Client: The target is an AD domain-containing protein from Paragonimus.

Target sequence: MFVHLVESFLSASAMLDRQQSALISLINKRVKFFCQYDRCFEGFVYTVDPNSGNCIIYPDPLEQPNSPLIICGWAIMKTEVIQSELPADVAKVFDRLSNEMLLKHNQNESKYSLSPEAIQARKHKLLDLFRAHQIELSVNEPDVLTVNNVVFINPPYTVESCTGSNIIVLNRVRKLIENLND

Starting minibinder: SLEEYRSKNFGPAVALAELFGGVRVVDDGDEDFIITAEELLSELDDDYTDEEAEAAFNRLVRRRSRRR

The predicted pose of the binder on its target:
Amino acid sequence: MFVHLVESFLSASAMLDRQQSALISLINKRVKFFCQYDRCFEGFVYTVDPNSGNCIIYPDPLEQPNSPLIICGWAIMKTEVIQSELPADVAKVFDRLSNEMLLKHNQNESKYSLSPEAIQARKHKLLDLFRAHQIELSVNEPDVLTVNNVVFINPPYTVESCTGSNIIVLNRVRKLIENLND
Amino acid sequence: SLEEYRSKNFGPAVALAELFGGVRVVDDGDEDFIITAEELLSELDDDYTDEEAEAAFNRLVRRRSRRR
């Protein structure tokens, strides 16, 4: 009984991985999706959720409105690759979208530590860390920290929230922040 | 990289819903439907992970599919 259940679980997991790998191969291609009720959807595949097989596509990425369409993995009966190459102008749209989503993702991760109290605690830890390394931080309103007006550290005071015009100073600052515990 | 983000991170539904005011969803029914960011966020605690966001999306989609 128990061995049979484990073998069944492993077999199902391996089959799911193959199905998701096949869908992932469609990323950056123009694909026609065949669904039930003779419904078909065609567009450029932006990404695929590896767990569900849900496909995010853009039928008309250069048009306005260019809202995405999410095709549930379990709704897909068949796919047909229409165009294997991603046009350069669509690639630019996808790169911009990915940058916007990456910024949103970083904001969401910051929510776990973003109570006003947690942000202030991290600010104080950062000030103490830099003081210990004899690096002077100044405060720009409102709550932006700076190193000689060359590097700026914005709330929530993470490696990703550092900006600067001097790459040498910027990388040194980021390295110090990477070592910050909590 | 942005390309690495697209290939490794899963859970874009909330981000897309917020960027576009909602996401259009195709399931195995005969009509697609729209899920809003408000609907997705109502399924989540304030400190959700990308995995929790995607799970909430899939639960909501399946719930909506049953009601049609």

Consultant: Every structure and outcome here comes from a computational prediction, not an assay.

Client: What do the binder mutations A13P, A15E and G29D do?

Consultant: A13 grazes target I70, A15 rests on target M101, and G29's backbone hydrogen-bonds to target R39. The variant ranks lower. D29 keeps that bond and E15 bonds to target H105 and N108, but binder P12 and L16 leave target I56. Proline may distort their helix.

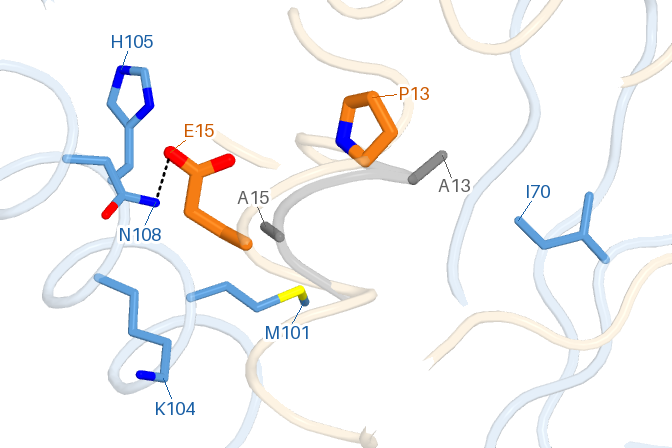
A15E and A13P near target I70, M101, H105 and N108, with old side chains gray, new ones orange and target residues blue. Throughout, dashed lines are the polar contacts of just the one model drawn; the discussion ignores those that don't recur across predictions.

Client: What about F10Y, D50L and F57D?

Consultant: F10 has no steady contact, D50 brushes target H105, and F57, in helix 4, covers target I70. This variant comes out far behind, with no reliable placement on the target. Putting a charge against isoleucine is a plausible cause, though not an isolated one.

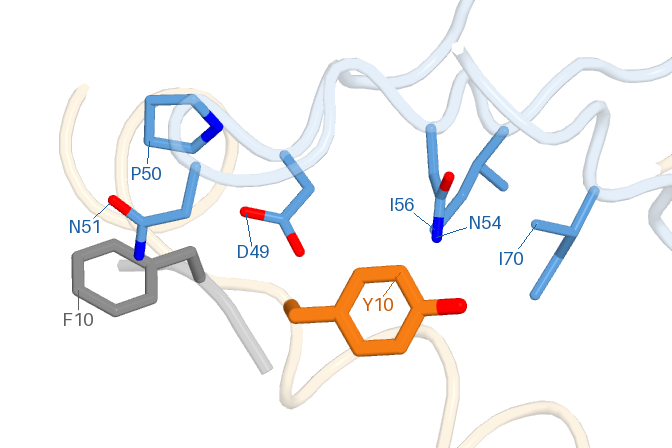
F10Y, overlaid on the earlier pose, near target D49, N54 and I56.

Client: And N9S with N58Y?

Consultant: Loop residue N9 lacks a steady partner, while N58 hydrogen-bonds to target N54. Predicted binding weakens. The new tyrosine bonds to target D49 and S9 makes only glancing contacts. The binder shifts, and helix 2 loses packing against target I56 and M101, probably the real cost.

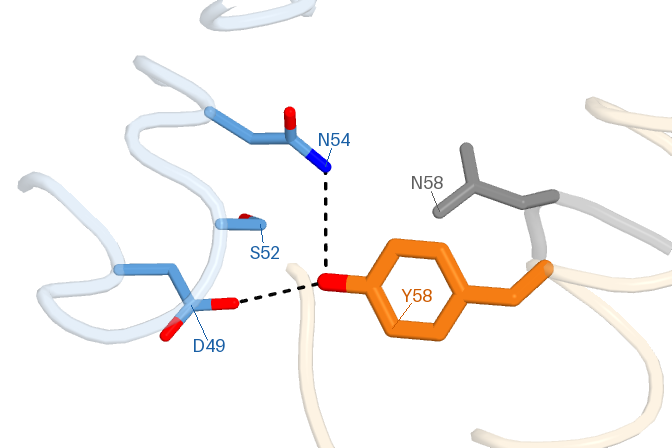
N58Y beside target D49, S52 and N54.

Client: How do F20Q and D28L fare?

Consultant: F20, in helix 2, lies against target S67, P68 and L97, and D28 against target W74. The modelled interaction gets much weaker. L28 adds target Q36 and A75, but Q20 retains only P68 and the pose moves. That patch may need an aromatic ring.

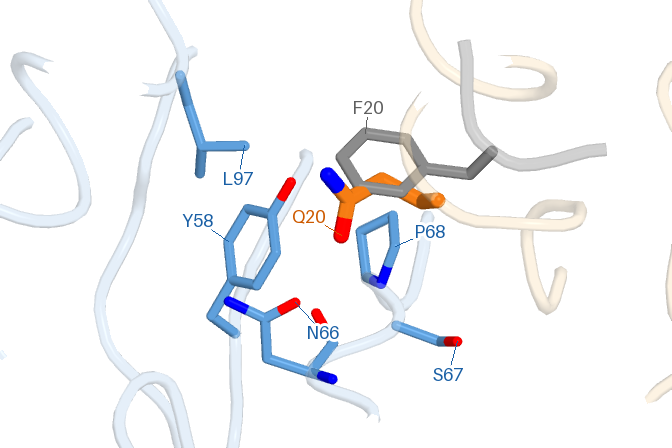
F20Q with target S67, P68 and L97.

Client: What happens with L2Y and N9P?

Consultant: Neither original residue touches the target steadily. The variant ranks higher and becomes the template, the design that further mutations build on. P9 nestles against target S98 and M101, Y2 skims target I24, and binder E4 reaches target N28. Proline may stiffen the loop while adding nonpolar contact, but either mutation could contribute.

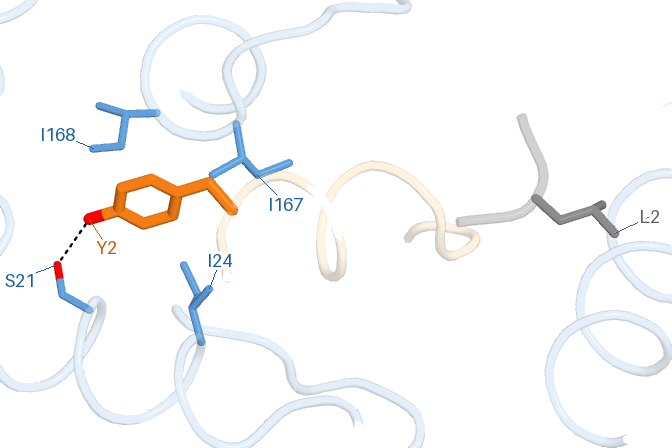
L2Y near target S21 and I24, with the old binder overlaid on the new pose.

Client: And E4P with D50A?

Consultant: E4, in helix 1, hydrogen-bonds to target N28, and D50 brushes target H105. The ranking is about level, so the template stays. Neither replacement holds a contact, and binder K8 loses its bonds to target N28 and Y46. Those bonds may be dispensable, or offset by binder P9 reaching H105.

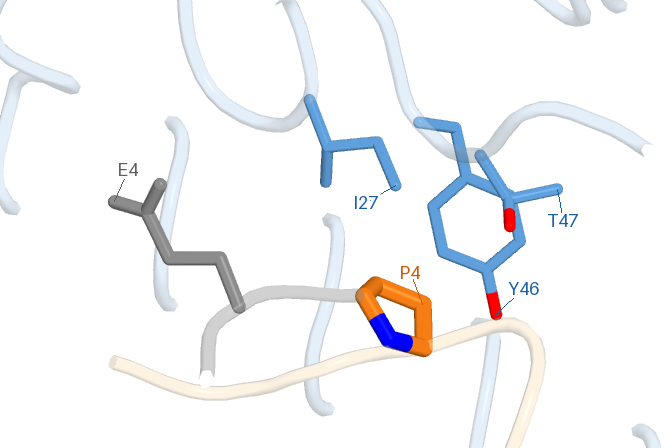
E4P near target I27, Y46 and T47, with the old binder overlaid.

Client: What about E4Y and E52L?

Consultant: E4 has its bond to target N28, while E52 has no steady partner. The pair is predicted to diminish binding. Y4 bonds to target H105, L52 stays uninvolved, and the pose shifts. Binder Y5 loses target I24, I27 and P50, suggesting that helix 1 is drawn off a useful seat.

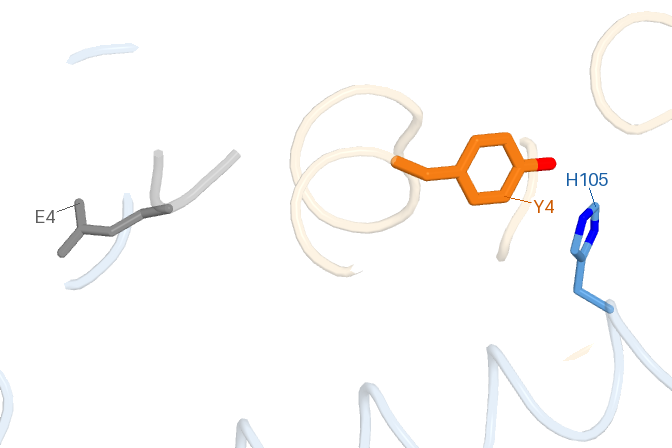
E4Y and target H105, with the old binder overlaid.

Client: How about F10V and F20Y?

Consultant: F10 makes no lasting contact, and F20 touches target N66, S67, P68 and L97. This variant is predicted to bind more tightly and becomes the template. V10 finds no partner either, but Y20 packs against target Y58 and P68 and hydrogen-bonds to that tyrosine. Keeping the ring while adding a hydroxyl is the likelier explanation, although V10 could help indirectly.

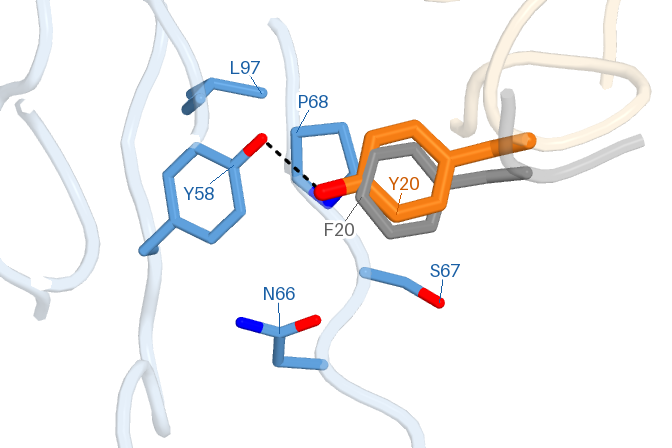
F20Y with target Y58, P68 and L97.

Client: What do K8R and D30E do?

Consultant: K8 hydrogen-bonds to target N28 and the backbone of target Y46, while D30 leans on target Y37. Predicted binding hardly changes, and neither is kept. Both replacements preserve charge and contacts, which may explain the tie, even with R8 also reaching target F94.

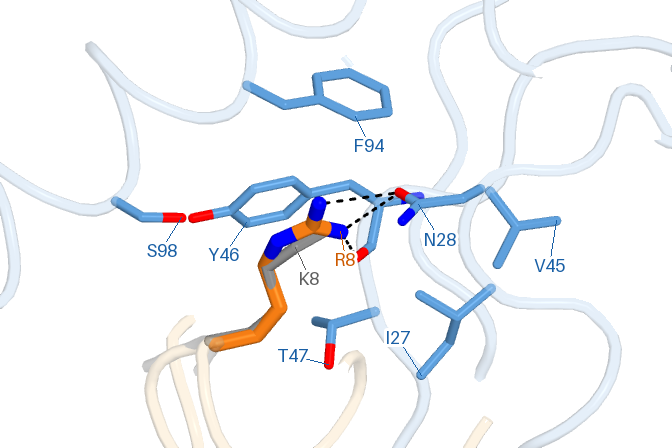
K8R near target N28, Y46 and F94, with the old binder overlaid.

Client: And E31D with D47W?

Consultant: Both sit in loops, E31 grazing target R39 and D47 touching target Y112. The variant ranks about the same, leaving the template unchanged. D31 still grazes R39, W47 adds target N108, and binder D50 bonds to target H105. The contacts don't explain why these additions bring no gain.

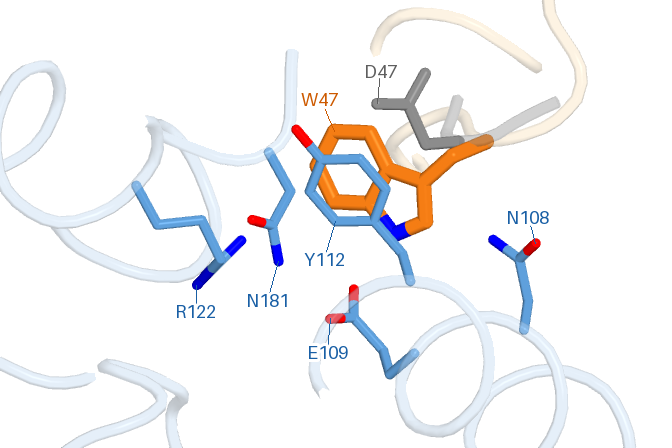
D47W near target N108 and Y112, with the old binder overlaid.

Client: What about P9G and Y20E?

Consultant: P9 sits against target Y46 and M101, and Y20 bonds to target Y58. The modelled interaction gets weaker. G9 has no steady contact, E20 keeps only target P68, and helix 1 loses contacts too. Removing both rings probably sacrifices packing and loosens the loop.

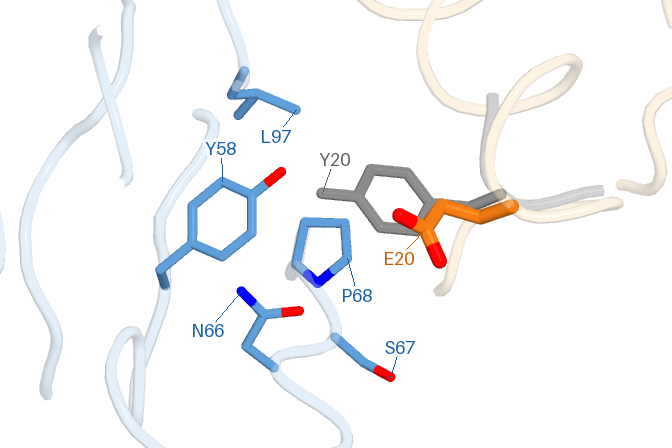
Y20E with target Y58 and P68.

Client: How do D27L, D28W and D32E fare?

Consultant: In this acidic loop, D27 lightly touches target W74 and nearby residues, D28 rests on W74, and D32 forms a salt bridge with target R39. The variant comes out behind in the prediction. L27 and W28 both meet W74, but E32 loses the bridge, which may matter more than the added hydrophobic bulk.

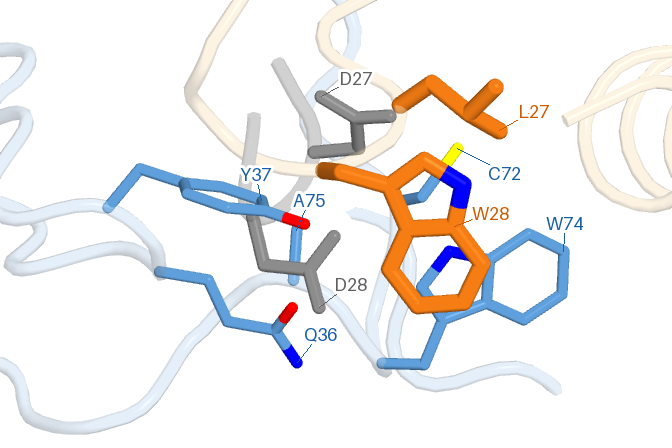
D28W and D27L near target Y37 and W74.

Client: And Y2M with K8M?

Consultant: Y2 lies on target I24, and K8 bonds to target N28 and Y46. This one ranks lower. M2 moves to target P50, while M8 meets target Y46 and M101 without hydrogen bonds. The E4P variant tolerates losing those bonds, so altered packing, including binder P9 leaving Y46, may contribute.

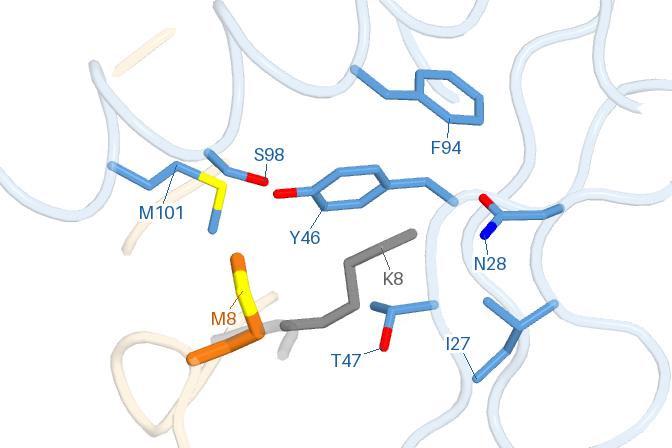
K8M with target N28, Y46 and M101.

Client: What if K8R comes with E31A?

Consultant: K8 holds the same two bonds, and E31 just reaches target R39. The prediction is essentially unchanged, as is the template. R8 keeps both bonds and again meets target F94, while A31 still skims R39. Position 31 apparently needs no charge.

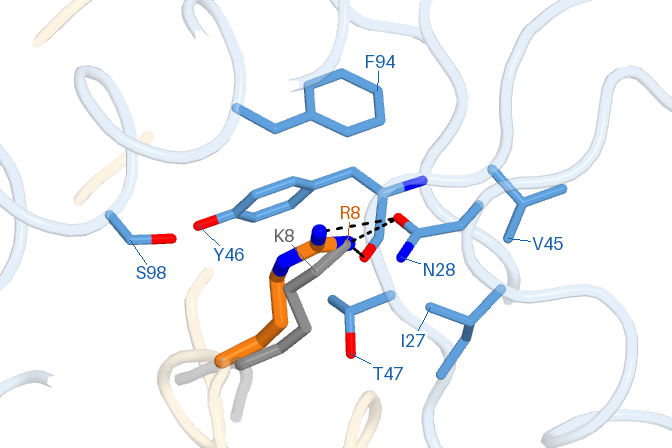
K8R with target N28, Y46 and F94.

Client: How about E18I, V26F and D27E?

Consultant: E18 grazes target K104, and D27 the area around target W74. Strand residue V26 pairs its backbone with target I70 and C72, and its side chain fits against target F41, L69 and I71. The variant is predicted to bind more weakly. I18 changes little and E27 bonds to W74. F26 keeps the pairing but leaves L69 and I71 for target C35, R39 and A75, and binder D32 loses its salt bridge. The ring may be too large here.

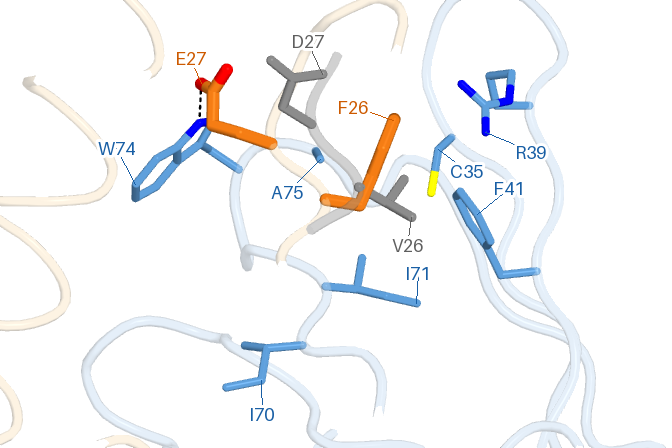
V26F and D27E near target R39, F41 and W74.

Client: And A13W with V26M?

Consultant: A13 brushes target I70, and V26 occupies its hydrophobic patch. The variant ranks lower. M26 keeps valine's partners and W13 covers target I56 and I70, but binder P12 loses I56. Tryptophan may crowd its neighbour, or methionine may suit the strand less than branched valine does.

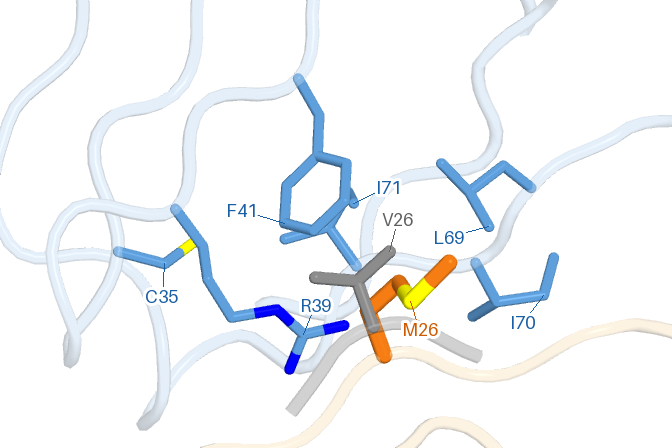
V26M with target F41, L69 and I71.

Client: What do D30E, F33L and I34W do?

Consultant: D30 leans on target Y37, while F33 and I34, in strand 2, have no steady target contact. Together the mutations are predicted to boost binding, giving a new template. E30 keeps Y37 and adds a backbone hydrogen bond to target R39, and binder L16 regains target L97. L33 and W34 stay off the interface. Since D30E brings no gain alongside K8R, they may help indirectly by positioning the loop.

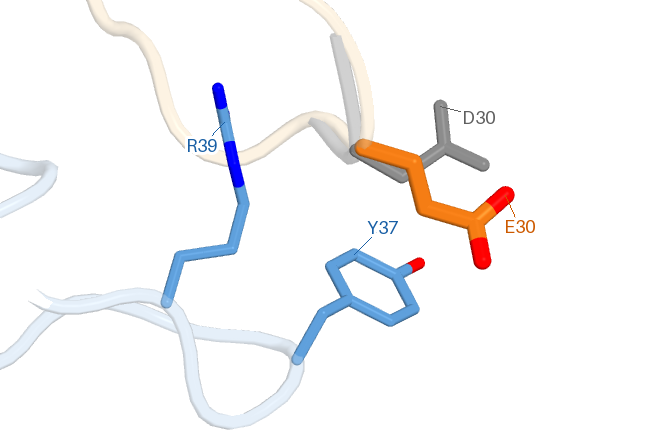
D30E beside target Y37 and R39.

Client: Which design is best overall?

Consultant: That template, which carries L2Y, N9P, F10V, F20Y, D30E, F33L and I34W, ranks far higher than the start.

Final sequence: SYEEYRSKPVGPAVALAELYGGVRVVDDGEEDLWITAEELLSELDDDYTDEEAEAAFNRLVRRRSRRR

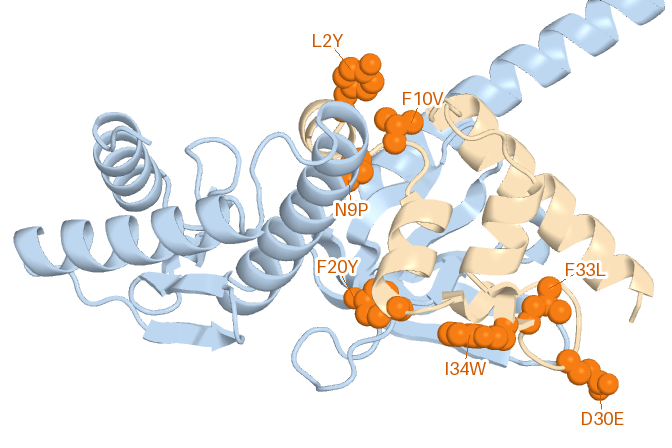
The final complex, with the target pale blue, the binder pale orange and side chains that differ from the start as orange spheres.

Client: What does this target want from a binder?

Consultant: The predictions favor a strand whose R24 and V26 pair with the target's backbone at I70 and C72, with compact valine at 26. They favor nonpolar P9, P12, A15 and L16 across target I56 and M101, tyrosine at 20 for target Y58, and aromatic F57 over target I70. Binder Y5 seats helix 1, and either lysine or arginine serves at 8. The acidic loop meets target Y37, R39 and W74, with D32 supplying the salt bridge.

Mutations come in groups, so individual blame is tentative. Still, the predictions argue against losing the ring at 20, a charge at 57, bulk at 13 or 26, and hydrophobic replacements at 27 and 28. New contacts tend not to pay when they displace established ones.